The target was an amidase from an unclassified Mycobacterium, possibly only one domain of the protein.

Target sequence: MTRKHLVWLALGVLVLAGCSTSRPSAGVGAPSVSMSATAPAGPVSGNQVNIDEFAFVPLTLTVAAGTTVTWTNHDEEPHTVAASDGSFRSPGMGTGGTFSHTFSAPGKFDYICSIHPMMHGTVVVTS

Starting minibinder sequence: QDEIMSEEELEELIDEYKQYALNLIKSGKYDMSKEEIKNFKLSINRLIKKVKRLYKKTRSKKAIKKKFKKFFQ

Predicted starting complex, target first:
């Protein structure tokens, strides 16, 4: 079958897998006894956005000022996080890739994936 | 028990979604760099490969349409 679709197939990007593995023991919950004199008051687990099936989850994340938010890509496709106001912009994140941004000031920060612009999300930062 | 998609229907649906994707780029609504456009097009090619693989397995019209809808929504 001769179809115009074959034009799209010429774009192959060769990804080389010759990475030296960093240890998965980077699950580094090094059980070194927490010697902190101060336990964190709240968990940081609500500061993450997962990218899955071309969606940011949760769609809207609310955090306090000073919080670092981490995006993790679970899709095969690369994704980015690009603020609509230009205040932050990730590089491309491959599968398992992450991007973090610290939100210092209160506000509403809408963002998209710059590769798949129908994908959108929001971080709401409270005082 | 879903309706069976013919090969001609598959190609027409692929063409429709390719054109929809091109129209997203041409609309100018999204300020995409050349590299971002390239990566979007690669994502479309990957989706089409997955759709063709799924078609060989099931030929289900419902399953094929769902695969495209999930990507674009």
């Amino acid at each position: 079958m001769t179809r115009k679709h074959l034009v799209w197939l010429a774009l192959g990007v060769l990804v080389l897998a010759g990475c030296s593995t960093s240890r998965p023991s980077a699950g580094v919950g090094a059980p070194s006894v927490s010697m902190s004199a101060t336990a964190p008051a709240g968990p940081v687990s609500g500061n993450q956005v997962n990218i899955d099936e071309f969606a940011f989850v949760p769609l809207t994340l609310t955090v306090a000022a000073g919080t670092t938010v981490t995006w993790t890509n679970h899709d095969e496709e690369p994704h980015t996080v690009a603020a609509s106001d230009g205040s932050f912009r990730s590089p491309g994140m491959g599968t398992g890739g992450t991007f973090s941004h610290t939100f210092s000031a209160p506000g509403k920060f809408d963002y998209i994936c710059s590769i798949h612009p129908m994908m959108h999300g929001t971080v709401v930062v409270t005082s | 028990q879903d309706e069976i998609m013919s090969e001609e229907e598959l190609e027409e649906l692929i063409d429709e979604y390719k054109q929809y994707a091109l129209n997203l780029i041409k609309s100018g609504k999204y300020d995409m760099s050349k590299e971002e456009i390239k990566n979007f097009k690669l994502s479309i090619n990957r989706l089409i490969k997955k759709v063709k693989r799924l078609y060989k397995k099931t030929r289900s019209k419902k399953a094929i349409k769902k695969k495209f809808k999930k990507f674009f929504q």

All structures and outcomes below came from computational prediction, not measurement, and real binding may differ.

The first design carried E36K + K50R. In the starting binder, Glu36 on helix 2 hydrogen-bonded to target Ser114 and lay against Ser114 and Ile115, while Lys50, further along the helix, formed salt bridges with target Glu76 and Glu77. The design was far inferior by the score, and the starting sequence remained the current lead. No reliable binding arrangement was predicted. Because arginine preserves the positive charge at position 50, the charge reversal at position 36 was the likelier cause, although the two were not separated.

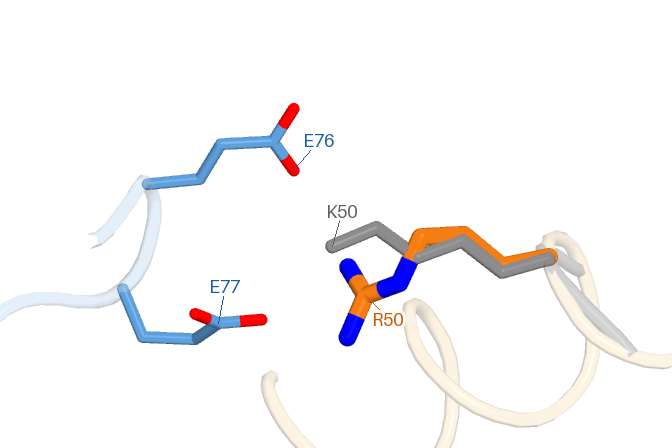
K50R near target Glu76 and Glu77, overlaid on the earlier pose, with the old side chain in gray, the new one in orange and target residues in blue. Dashes in these pictures mark polar contacts in a single prediction; only those that persist from model to model count as bonds in the text.

D15T + L42W altered Asp15 on binder helix 1 and Leu42 on helix 2, neither of which had a persistent contact with the target. The score did not distinguish this design from the current lead, and it was set aside. Thr15 stayed clear of the target, whereas Trp42 rested on target Glu77 and Pro78. The binder also moved, and its Phe71 lost contact with target Met118, so the surface gained by the large indole ring may have been offset elsewhere.

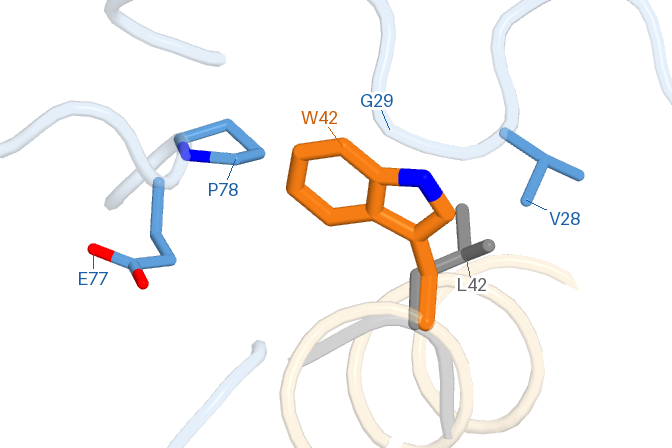
L42W with target Val28, Gly29, Glu77 and Pro78, the old binder overlaid on the new pose.

R46T + K50E replaced two basic binder residues facing target Glu76 and Glu77, where Arg46 packed against the pair and Lys50 formed salt bridges with it. This design was inferior to the current lead by the score, and its placement on the target was uncertain. Removing two positive charges and adding a carboxylate beside two glutamates probably turned local attraction into repulsion.

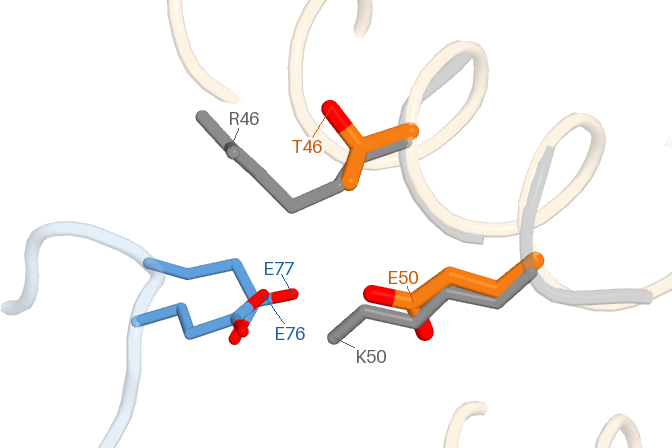
R46T + K50E near target Glu76 and Glu77, overlaid on the earlier pose.

In E11Y + S43P, the substituted binder residues were Glu11 on helix 1, which only grazed target Arg3, and Ser43 on helix 2, which lay against target His116 and hydrogen-bonded to it. By the score, the result fell far below the current lead. The model could not dock it with confidence. Proline lacks the serine hydroxyl and disrupts backbone hydrogen bonding within a helix, making S43P the more plausible cause.

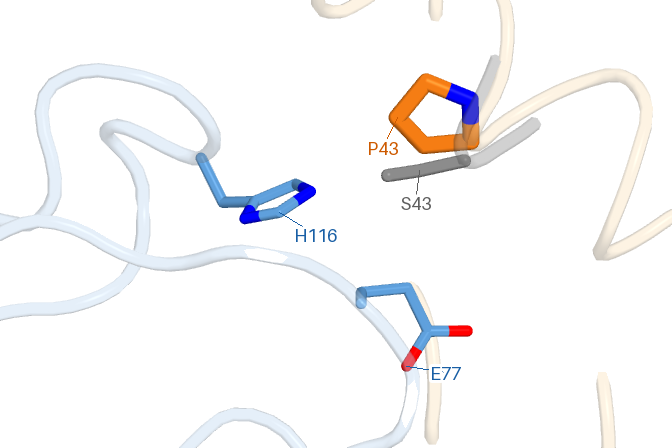
S43P near target Glu77 and His116, overlaid on the earlier pose.

E11M + Y30A again changed binder Glu11, with its marginal contact to target Arg3, along with Tyr30, which sat in the loop before helix 2 and rested on target Pro117. The score ranked the design as inferior, so the current lead stood. No dependable pose emerged. Aromatic rings stack well on proline, and alanine would have left that surface uncovered, though an effect of Met11 could not be excluded.

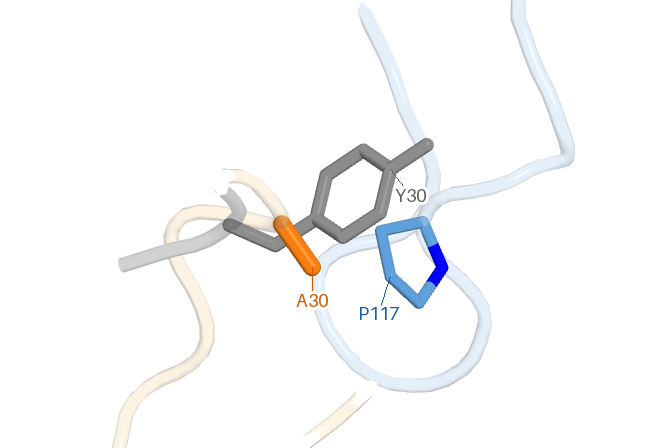
Y30A near target Pro117, overlaid on the earlier pose.

Q19E + N39E converted two binder amides to acids. Gln19 on helix 1 had no lasting target contact, and Asn39 on helix 2 only brushed target Ile115. This design was far superior by the score and became the current lead, with both substitutions carried forward. The binder shifted, leaving Glu19 still away from the target and Glu39 in light contact with target Pro78, Ile115 and His116. The longer side chain at position 39 may have helped seat the helix, but such faint contacts did not explain so large a gain.

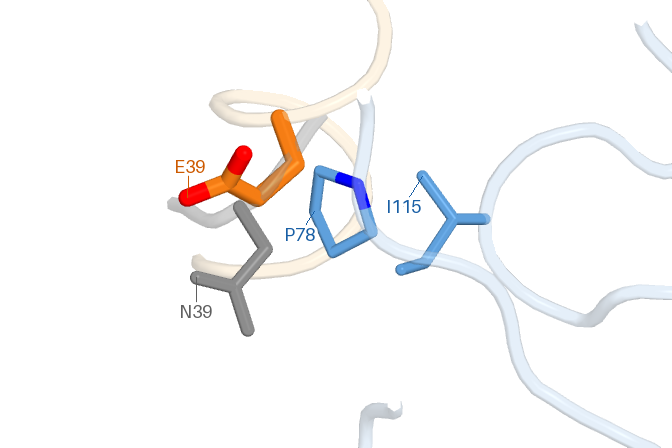
N39E with target Pro78 and Ile115.

E35R + E36Q changed neighboring glutamates on binder helix 2. Glu35 had no regular partner, while Glu36 hydrogen-bonded to target Ser114 and packed against Ser114 and Ile115. The design proved far inferior to the current lead by the score and could not be placed reliably. Glutamine keeps the size of glutamate and can still form hydrogen bonds, which suggested that the negative charge mattered, perhaps because target Arg89 lay nearby. The added arginine at position 35 could also have contributed.

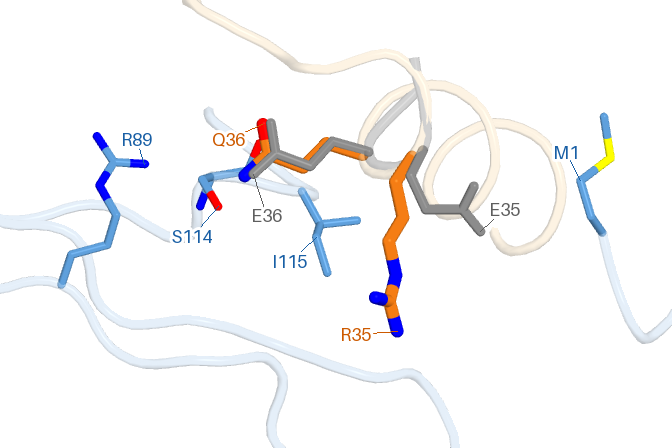
E35R + E36Q near target Met1, Arg89, Ser114 and Ile115, overlaid on the earlier pose.

M32E + Q73G involved binder Met32, a loop residue lying on target Pro117, and the C-terminal Gln73, which lightly touched target Met118. On the score, the current lead was far superior and was retained. In the shifted complex, Glu32 made only a glancing contact with target Ser114, and Gly73 had no consistent partner. A carboxylate was probably a poor replacement for methionine over the nonpolar proline ring, although the loss of the terminal side chain was not tested alone.

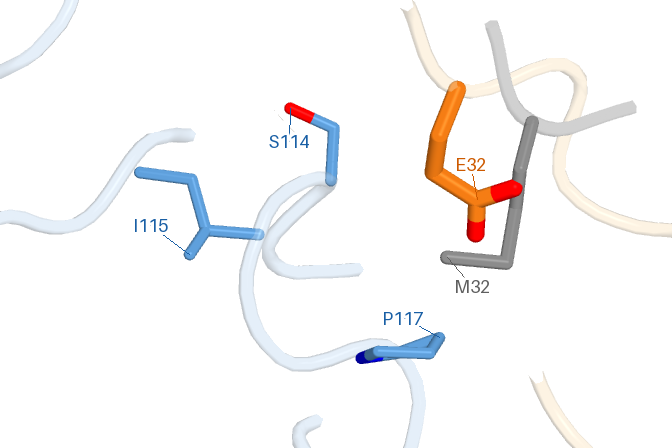
M32E with target Ser114, Ile115 and Pro117.

F40Y + R46K made two conservative substitutions on binder helix 2. In the current lead, Phe40 packed against target His116 and Met118, and Arg46 lay against target Glu76 and Glu77, forming salt bridges with both. The design was about equal by the score and was not adopted. Tyr40 contacted target Ile115, His116 and Pro117, Lys46 only just reached Glu77, and binder Lys50 lost its salt bridge to Glu76. Either the tyrosine compensated for the lost ion pairs, or retaining positive charge near the acidic patch was sufficient.

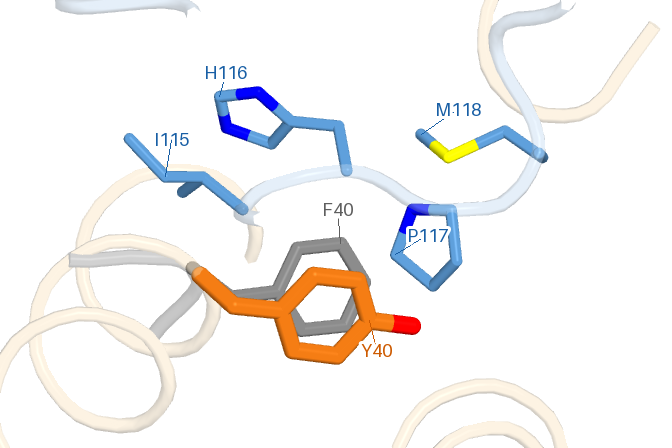
F40Y with target Ile115, His116, Pro117 and Met118.

E36R + S43R put arginine in place of two binder hydrogen-bonding residues: Glu36, which bonded to target Ser114 and packed against Ser114 and Ile115, and Ser43, which bonded to target His116. A far inferior score followed, and the current lead was kept. The prediction gave no trustworthy pose. Arg36 would have brought positive charge near target Arg89, and Arg43 may have been too bulky for the space beside His116. Lysine, glutamine and arginine at position 36 had now each accompanied a large decline, always alongside another substitution.

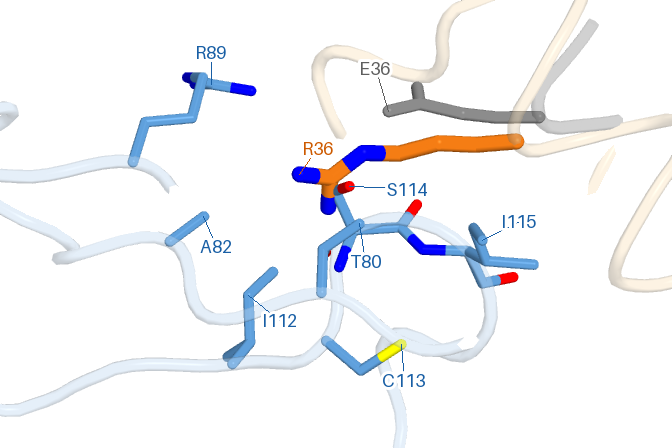
E36R near target Thr80, Ala82, Arg89 and residues Ile112 to Ile115, overlaid on the earlier pose.

N23D + K70R paired a change at binder Asn23, which had no stable target contact from helix 1, with one at Lys70 on helix 3, which packed against target Glu53 and formed a salt bridge with it. The design was superior by the score, and both substitutions passed into the new current lead. The pose shifted, Asp23 remained off the interface, and Arg70 kept both interactions with Glu53. A guanidinium group can engage a carboxylate through two hydrogen bonds, which may have helped, but the contacts at these positions were unchanged in kind and did not establish the cause.

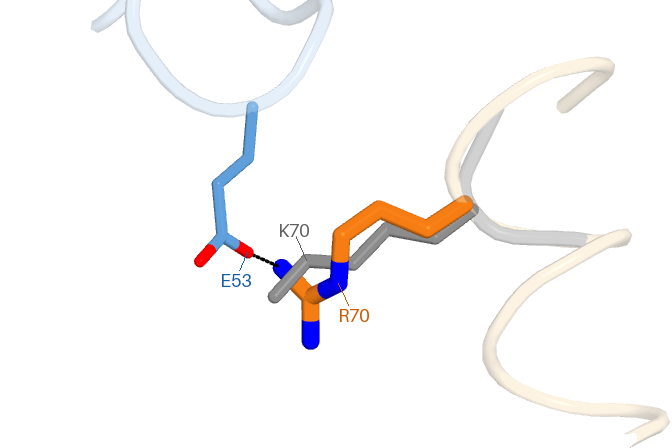
K70R with target Glu53, the old binder overlaid on the new pose.

Y17K + K29M substituted binder Tyr17 on helix 1 and Lys29 in the following loop, neither in sustained contact with the target. The score was essentially unchanged, as was the current lead. Although the binder moved, neither new residue found a lasting partner, consistent with both positions lying outside the binding surface.

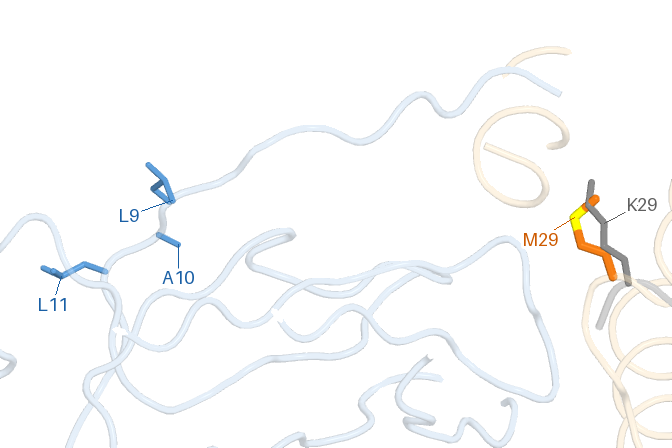
K29M with target Leu9, Ala10 and Leu11.

R70Y + Q73D changed the binder's C-terminal end, where Arg70 lay against target Glu53 in a salt bridge and Gln73 by now hydrogen-bonded to the backbone of target Phe54. This design was far inferior by the score and was dropped. Tyr70 settled on target Phe54 and Ala55, and Asp73 only skimmed target Met118 and His120. As the binder shifted, its Ser43 gained contact with target Phe54 and its Glu39 left target Ile115. The new packing apparently could not make up for losing two polar anchors.

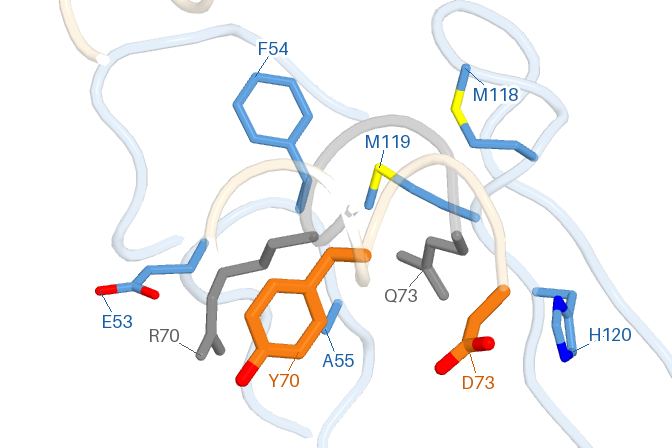
R70Y + Q73D with target Glu53, Phe54, Ala55, Met118, Met119 and His120.

E19R + Y20E + R46T combined three binder substitutions. On helix 1, Glu19 had no steady partner and Tyr20 grazed target Leu6 and Leu9; on helix 2, Arg46 formed salt bridges with target Glu76 and Glu77 and packed against the latter. The score placed the design far below the current lead. Arg19 and Glu20 made no persistent contacts, Thr46 kept only the packing on Glu77, and in the altered pose binder Gln73 lost its hydrogen bond to the target Phe54 backbone. Since lysine had been tolerated at position 46, loss of positive charge was a plausible factor. The design also reversed the charge at position 19 and removed an aromatic ring, so the cause remained ambiguous.

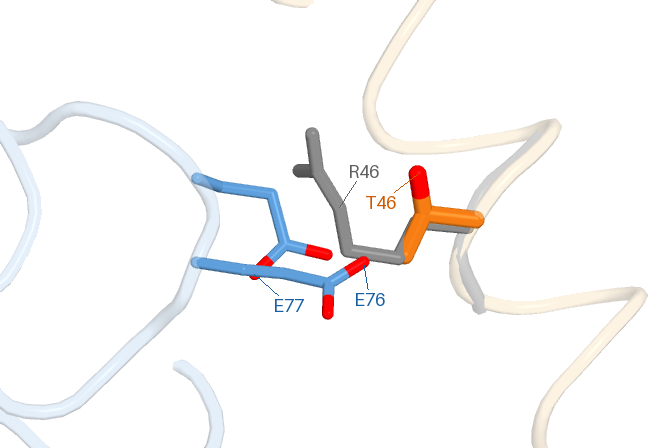
R46T with target Glu76 and Glu77, the old binder overlaid on the new pose.

M32W + R59K + K69R changed binder Met32, which lay on target Pro117, and two basic residues with no regular target contact, Arg59 in a loop and Lys69 on helix 3. Superior by the score, this design became the current lead with all three substitutions. Trp32 kept the Pro117 contact and added hydrogen bonding to the target backbone at Ser114 and Ile115, while Lys59 and Arg69 stayed out of contact. The pose shifted, and binder Phe71 exchanged target Met118 for His116. Tryptophan was the likeliest contributor, since its indole offers both a broad face for proline and an NH donor for backbone carbonyls, but it was not tested alone.

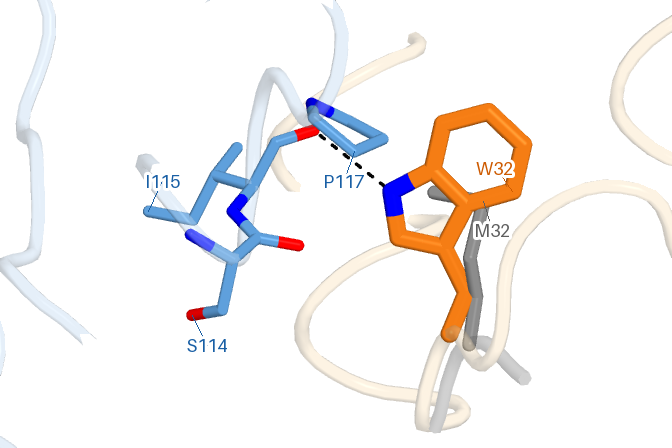
M32W with target Ser114, Ile115 and Pro117, the old binder overlaid on the new pose.

K26E + W32Y + E39D altered binder Lys26, which had no lasting contact from helix 1; Trp32, which covered target Pro117 and bonded to the Ser114 and Ile115 backbone; and Glu39, which by now packed against target Ile115. The result was far inferior by the score, and the current lead was retained. No binding arrangement was predicted with confidence. Tyrosine presents its donor in a different place from tryptophan, and aspartate is one methylene shorter than glutamate, so both may have fitted this target loop poorly. The charge reversal at position 26 could also have played a part.

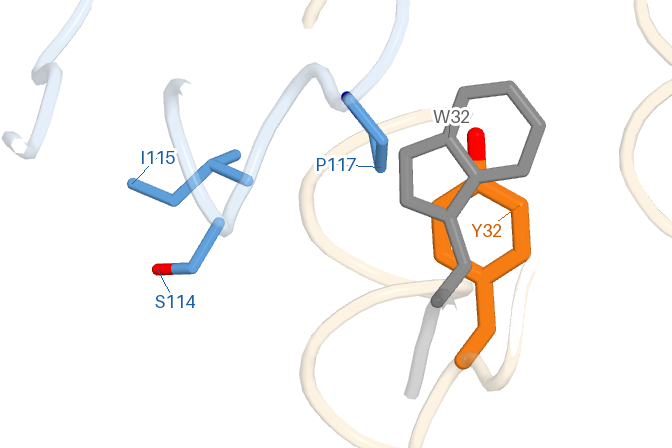
W32Y with target Ser114, Ile115 and Pro117.

The best design overall carried Q19E + N23D + M32W + N39E + R59K + K69R + K70R. It was far superior to the starting binder by the score, and its interface was predicted with confidence.

Final sequence: QDEIMSEEELEELIDEYKEYALDLIKSGKYDWSKEEIKEFKLSINRLIKKVKRLYKKTKSKKAIKKKFRRFFQ

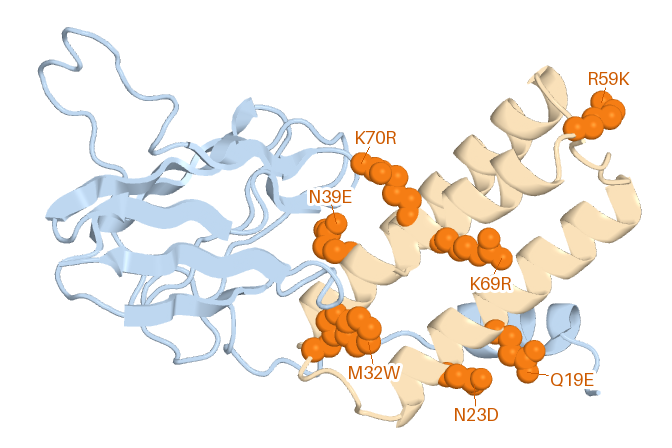
The whole final complex, with the target in pale blue, the binder in pale orange and the side chains that differ from the start as orange spheres.

The predictions favored a binder that covered the target loop from Ser114 to Met118 with aromatic and hydrogen-bonding side chains. Binder Tyr30 and Trp32 lay on Pro117, with Trp32 also bonding to the loop backbone, and position 40 placed phenylalanine against His116 and Met118, with tyrosine apparently tolerated. Glutamate was favored at binder position 36, where it bonded to target Ser114 and, in the best design, formed a salt bridge with Arg89. Binder Glu39 packed against target Ile115, and the small Ser43 bonded to His116.

Around this loop, the predictions favored positive charge opposite the target's acids: binder Arg46 and Lys50 against Glu76 and Glu77, and Arg70 against Glu53. Binder Phe71 packed on target Phe54 and His116, Gln73 bonded to the Phe54 backbone, and Lys18 added a contact with target Trp8. Designs were predicted to fare worse when they lost the acid at position 36 or the positive charge at 46, 50 or 70, put proline or arginine at 43, placed glutamate or tyrosine at 32, or shortened the side chain at 30, 39 or 73. Because every design combined substitutions, these position-by-position preferences remained inferences.